The target is a DNA uptake protein from Cyanobacteriota: MLSWLQIQTIRNRLLNDPYYRLQSLEEIAVAVSLGIQIDVNQATVDDWLRLPGLSIHQARSLVQLSHAGVQFYCIEDIAAALSVPVQRLAPLTPILKFCYYDAETSPLIRLNPNTATVEDLIQIPTMDLALAQAVVENRQMAGAYRNLVDFQKRLSLPGQIISQLMHYLSF

The starting binder is a nanobody, numbered sequentially along its chain: EVQLVESGGGLVQPGRSLTLSCAASGSITEYSEMGWYRQAPGKQRELVAAILADLIGYADSVKGRFTISRDNAKNSIYLQMNSLRPEDTALYYCARYGPGRPGLDYWGQGTQVTVSS

Predicted starting complex, target first:
Amino acid sequence: MLSWLQIQTIRNRLLNDPYYRLQSLEEIAVAVSLGIQIDVNQATVDDWLRLPGLSIHQARSLVQLSHAGVQFYCIEDIAAALSVPVQRLAPLTPILKFCYYDAETSPLIRLNPNTATVEDLIQIPTMDLALAQAVVENRQMAGAYRNLVDFQKRLSLPGQIISQLMHYLSF
Amino acid sequence: EVQLVESGGGLVQPGRSLTLSCAASGSITEYSEMGWYRQAPGKQRELVAAILADLIGYADSVKGRFTISRDNAKNSIYLQMNSLRPEDTALYYCARYGPGRPGLDYWGQGTQVTVSS
């Protein structure tokens, strides 16, 4: 069992490294407490590799299925896709988010954060006014965002937020 | 947004027990990081006990005497304080870290515990 000091260390690591690979159920609990979730239908290979017990081959298979149009509705769908027992994946449930996306209901219009106004940005479901203002202010102070990773780092965004925003942004 | 309300404080003699309660008005799950903090006069606020899922931590000064618990159905956390000592006298706060914005805390108003003969 982790000490409270170790929990604080994990928290700081998660905030400073968006690609940190979670090593245990305790680290998953800390990540969830920070609002970090993996959107299973938008996850990249790197997103899947953050989870303990998944190989790169498994992560690639899930992403290939998503790119082929497969949508995961529940943990059982992921277990079926990987041909593993649901029980092996059940401990991951707290960090998995099952958001359903399709071409008709998902906005295909992507905003460039280097040119979008605050009014444009607040239309994104996870973008509140404070964040939208920070996006514009940061680009005015520090110049254009180069890519999604640069955007995330400069705004200190948790993985949950960036995984949702990425589908509404282009650079 | 979470509002936290502490109760159960009071004046007690050394060696006696108290149970503090913290009711939350917003959504709380087992993955909400919750804790009890205290501040004695002239001292800095200190962590007493914290809970996140099955992870529980105590300050060394209270280990074996205090027990933190959570009742998700009642949206509440508790602090059972046994074998109280004069040095446990403090204003006790319930707190939660805000999701997605580290360093943002939700705090209650506090409940006073006074341990005196």

All structures and changes in binding described here are computer predictions, not laboratory measurements.

Problem: D54, in the binder's CDR2 loop, only grazes target M1. What does the replacement D54S do?

Solution: This design is expected to be a weaker binder, so the starting sequence remains the template. It has no reliable pose, and so faint an original contact does not explain the loss.

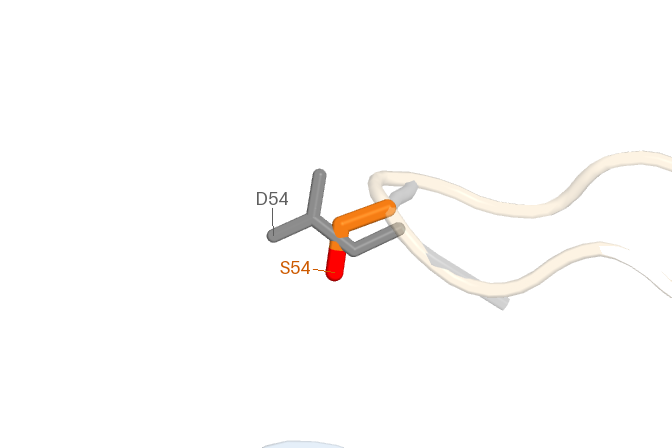
D54S overlaid on the template's pose, with the old side chain gray and the new one orange; target residues, blue in close-ups, are too distant to appear. The close-ups each come from a single predicted structure, whose polar contacts are dashed; the text goes by what most predictions agree on, which may be fewer bonds.

Problem: Binder Y31 rests on target A29, V32 and P94, L52 lies against target A29, V30 and S33, and G100 shares a backbone hydrogen bond with target L34. How do Y31F, L52Y and G100V fare together?

Solution: A much weaker binder is expected, with no dependable pose. Tyrosine may crowd position 52, or valine may strain the loop, but the effects cannot be separated.

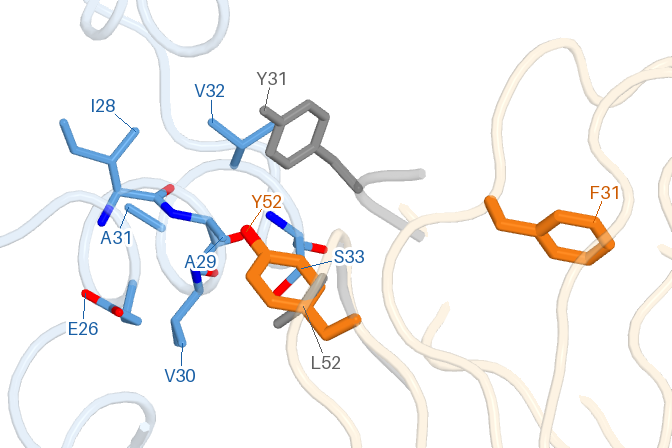
L52Y and Y31F on the template's pose, near target A29, V30, V32 and S33.

Problem: Binder Y31 covers target A29, V32 and P94, L55 meets target I7 and E26, and P99 brushes target S33, L34 and G35. What about Y31W, L55F and P99Q?

Solution: The design is predicted to bind more weakly and is dropped. Its placement is uncertain, though the larger rings may be hard to accommodate.

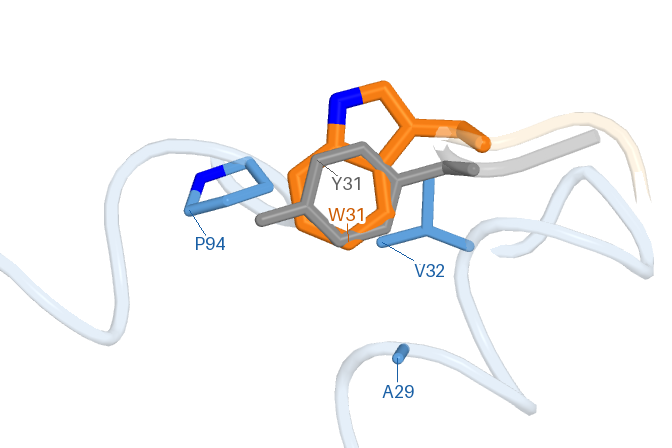
Y31W with target A29, V32 and P94.

Problem: L55 and P99 have those same neighbors, while binder Y97 leans on target R11. What follows from L55I, Y97P and P99R?

Solution: This is expected to be a stronger binder and becomes the template. The pose shifts: I55 and L52 reach target W4 as L47 leaves it, and P97 has no steady contact. R99 lies against target R11, despite their like charges. Target L34 gains contacts with R99 and L104, and its backbone hydrogen-bonds to R101 instead of G100. The added nonpolar contact may outweigh the losses.

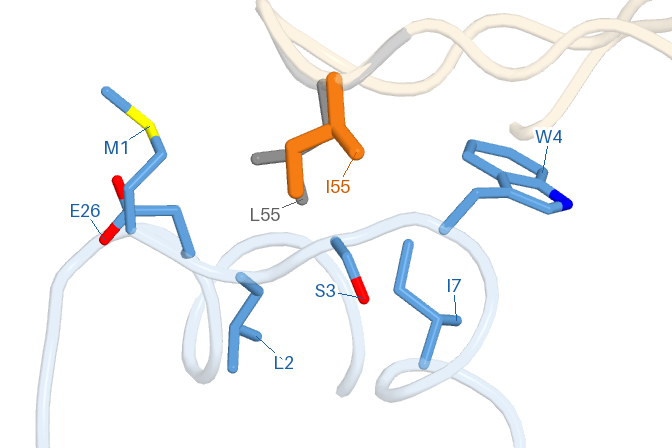
L55I with target W4, I7 and E26.

Problem: E33, in the binder's CDR1, touches target W4 and forms a salt bridge with target R11. What does E33L do?

Solution: Predicted binding is far weaker, so E33 stays. No reliable pose emerges; plausibly, nothing here compensates for the lost salt bridge.

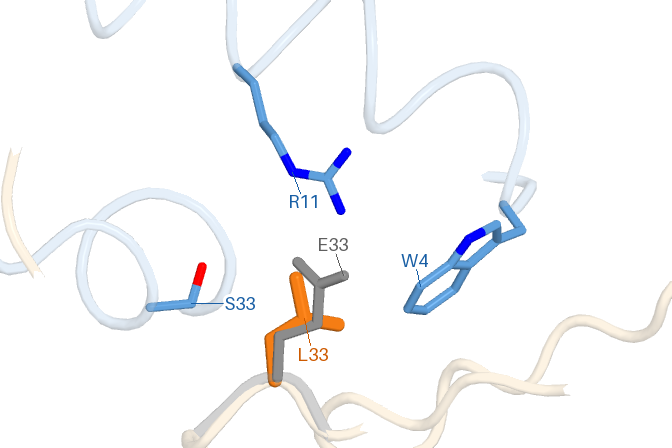
E33L on the template's pose, near target W4, R11 and S33.

Problem: R101, in the binder's CDR3, hydrogen-bonds to the backbone of target L34. How does R101P fare?

Solution: Expected binding is about the same, and the template stands. In a shifted pose, P101 meets target G35 while L104 leaves target L34, perhaps an even trade overall.

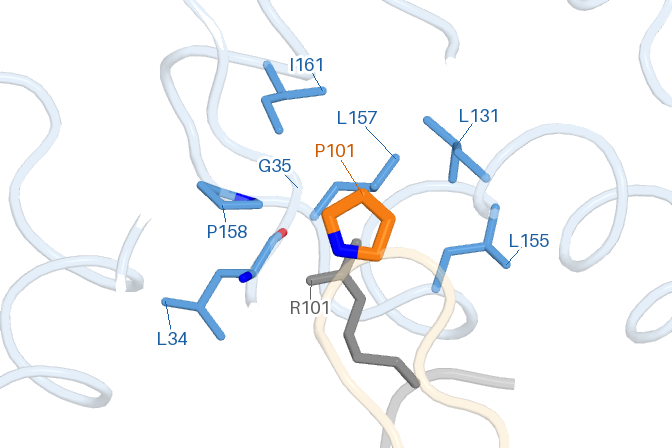
R101P overlaid in the new pose, near target L34 and G35.

Problem: Binder R101 still bonds to target L34, while D54 and P102 have no steady partners. What happens with D54T, R101P and P102D?

Solution: A stronger binder is expected, and all three replacements carry forward. Contacts shift as with R101P alone, and T54 grazes target E26, while D102 stays free. Since R101P was neutral, the gain probably involves one or both of its companions.

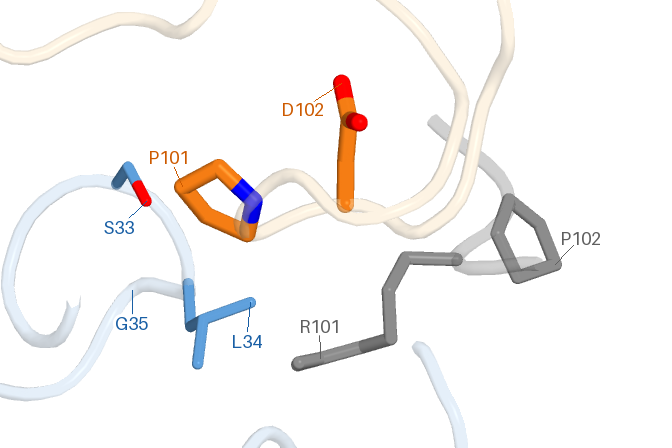
R101P and P102D overlaid in the new pose, near target S33, L34 and G35.

Problem: Binder E33 still contacts target W4 and pairs with target R11. What does E33L do in this template?

Solution: The design is expected to be a much weaker binder. L33 touches both residues but cannot form a salt bridge, the likely cost. The pose also moves, bringing L47 onto target W4 in place of L52 and I55.

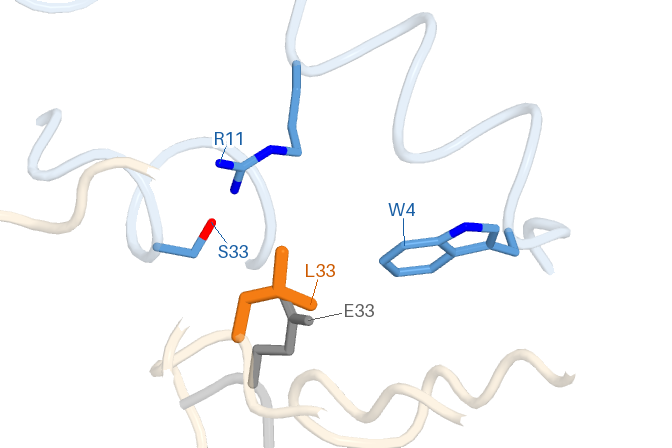
E33L with target W4, R11 and S33.

Problem: Binder A50 sits against target W4, which G57 grazes. G100 brushes target S33 and L34, and D102 has no steady partner. What about A50V, G57L, G100S and D102W?

Solution: Far weaker binding is predicted, without a trustworthy pose. Every replacement adds bulk, so crowding, perhaps around target W4, is a reasonable guess.

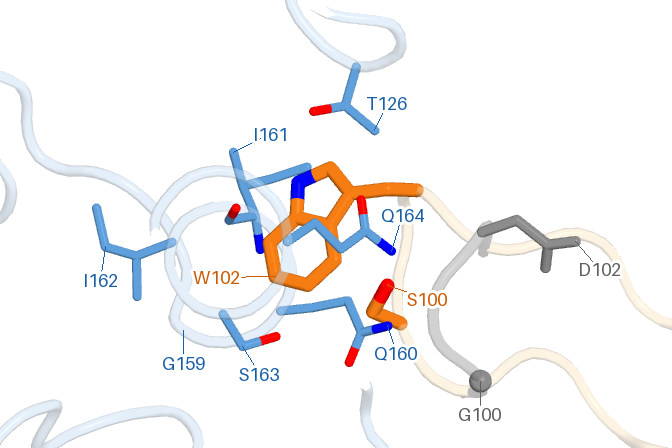
D102W and G100S on the template's pose, near target T126, Q160 and Q164.

Problem: Binder E33 engages target W4 and R11, G57 skims that same W4, and L104 has no steady contact. How do E33L, G57D and L104R fare?

Solution: The expectation is a weaker binder. L33 touches target W4 and R11, while D57 meets target S3 and W4 and hydrogen-bonds to the latter's backbone. R104 stays free. L47 replaces L52 and I55 on target W4, and I55 also leaves target I7. The loss is milder than with E33L alone, suggesting partial compensation by D57.

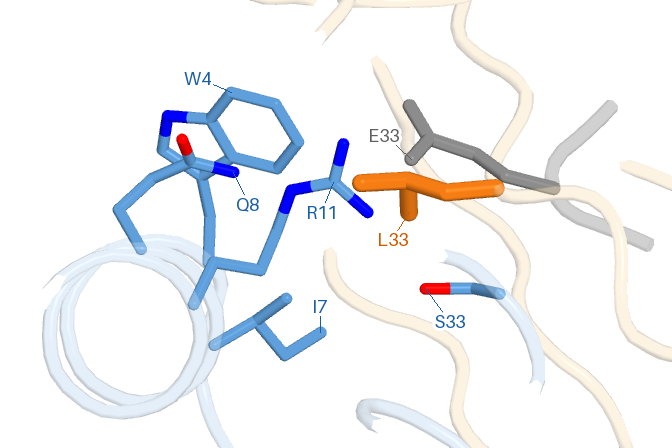
E33L with target W4, I7, Q8 and R11.

Problem: Binder S32 and L104 lack steady contacts, and G57 skims target W4. What do S32D, G57D and L104R do?

Solution: This too is expected to be a weaker binder. D57 touches target W4 without the backbone hydrogen bond, so its charge may be poorly satisfied. D32 and R104 find no partners.

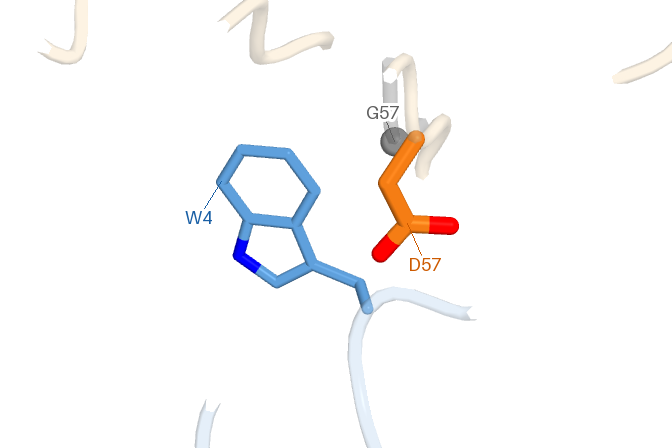
G57D with target W4.

Problem: Binder D102 has no steady contact with the target. Does D102N matter?

Solution: It does: a weaker binder is expected, so D102 stays. N102 is also free, but P101 loses target G35. Aspartate may help position the loop indirectly.

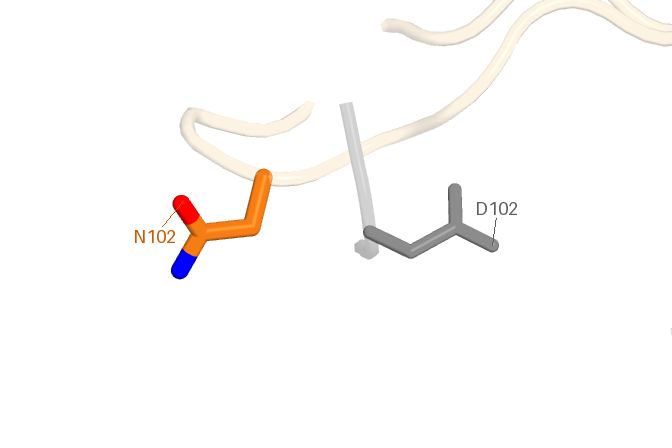
D102N, with no target residue close enough to draw.

Problem: Binder I56 grazes target W4, R99 lies against the like-charged target R11, and P101 rests on target G35. What comes of I56V, R99K and P101G?

Solution: Predicted binding weakens. The pose shifts, leaving only glancing contacts at all three positions. Trading rigid proline for flexible glycine may loosen CDR3, though that replacement is not tested alone.

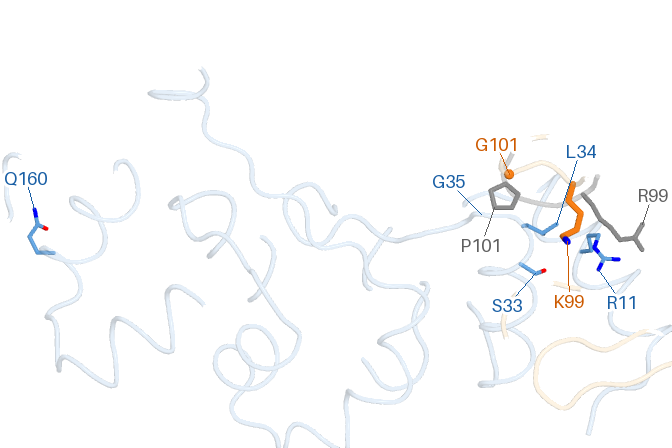
R99K and P101G with target R11, S33, L34 and G35.

Problem: Binder S32 has no steady partner. What does S32D do by itself?

Solution: Expected binding is essentially unchanged, and the template stands. D32 makes no lasting contact either, which points to G57D or L104R for the loss when the three were combined.

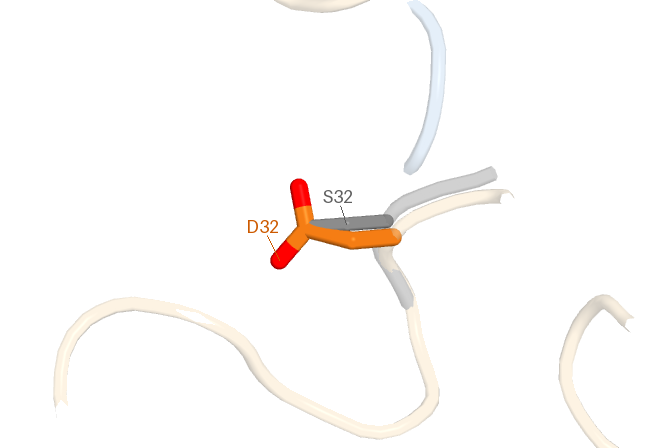
S32D, with no target residue close enough to draw.

Problem: Binder S32 is free, E33 engages target W4 and R11, G57 skims target W4, and G100 brushes target S33 and L34. What about S32D, E33L, G57D and G100M?

Solution: The design is expected to be a stronger binder and becomes the template. M100 lies against target I36 and shares a backbone hydrogen bond with target L34. D57 meets target S3 and bonds to the backbone of target W4. L33 touches target W4 and R11, and the backbone of G98 now hydrogen-bonds to that arginine. In this shifted pose, L47 replaces L52 on target W4, and I55 trades target W4 and I7 for M1. Together, the new hydrogen bonds and methionine contact may repay the lost salt bridge.

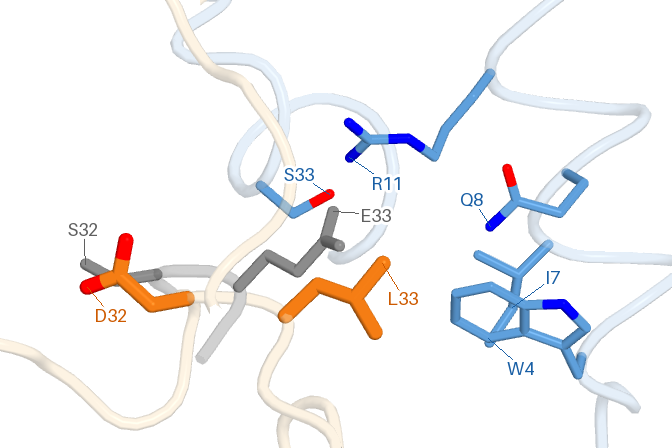
E33L and S32D with target W4, I7, Q8 and R11.

Problem: Binder L104 makes no lasting contact. How does L104R fare alone?

Solution: The design is expected to bind about equally well and is not adopted. R104 also stays clear of the target, probably explaining the tolerance.

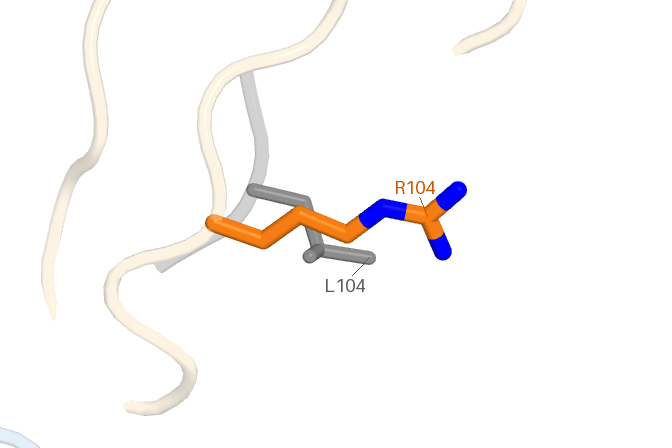
L104R, with no target residue close enough to draw.

Problem: Binder P97 lightly touches target W4 and R11. What does P97I do?

Solution: Predicted binding holds level, so P97 stays. Isoleucine settles against target W4, but the added contact brings no evident benefit.

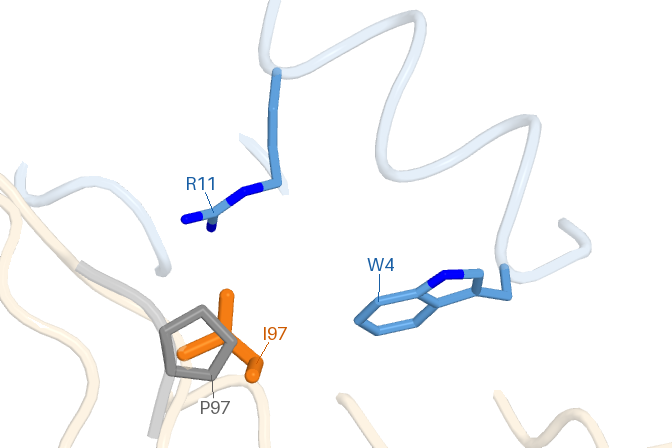
P97I with target W4 and R11.

Problem: With binder P97 still grazing target W4 and R11, what does P97A do?

Solution: A stronger binder is expected, and the replacement is kept. A97 only brushes target R11, so contacts do not explain the gain. Alanine may relieve proline's backbone constraint without adding isoleucine's bulk.

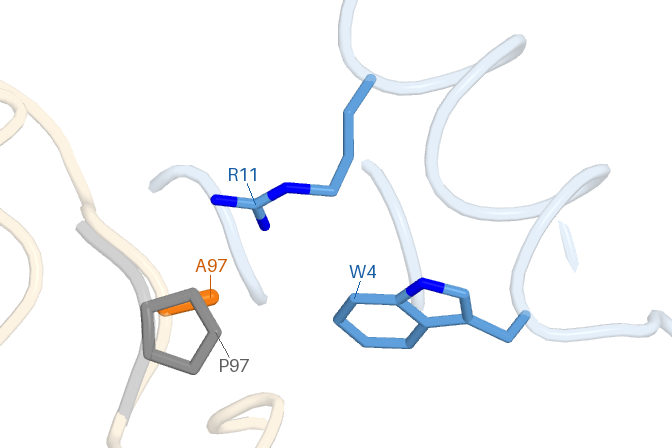
P97A with target W4 and R11.

That design is the best overall, with a confidently modelled interface, and is expected to be a far stronger binder than the start: EVQLVESGGGLVQPGRSLTLSCAASGSITEYDLMGWYRQAPGKQRELVAAILATIIDYADSVKGRFTISRDNAKNSIYLQMNSLRPEDTALYYCARAGRMPDGLDYWGQGTQVTVSS

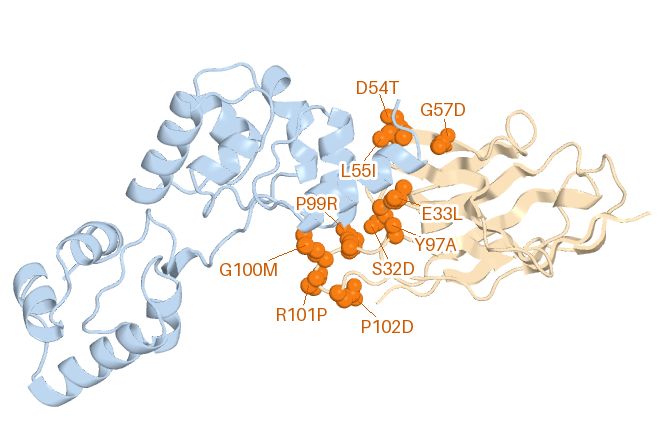
The final complex, with the target pale blue, the binder pale orange and side chains that differ from the start as orange spheres.

For this target, the predictions favor nonpolar coverage secured by backbone hydrogen bonds. The binder's aromatic Y31 and aliphatic L52 cover the target helix around A29, while L47 and small A50 meet target W4, and aliphatic I55 reaches target M1, L2 and E26. Aspartate at 57 bonds to the backbone of target W4, and methionine at 100 combines a backbone bond to target L34 with a nonpolar contact to target I36.

Target R11 appears to need a polar partner, either E33 or the backbone of G98. Leucine at 33 is favored only in the combination that includes D57 and M100. The predictions also prefer alanine at 97 and aspartate at 102, despite little direct contact. They argue against removing the salt bridge without compensation and, more tentatively because those replacements came in groups, against larger rings at 31, 52 and 55 or added nonpolar bulk at 50 and 57.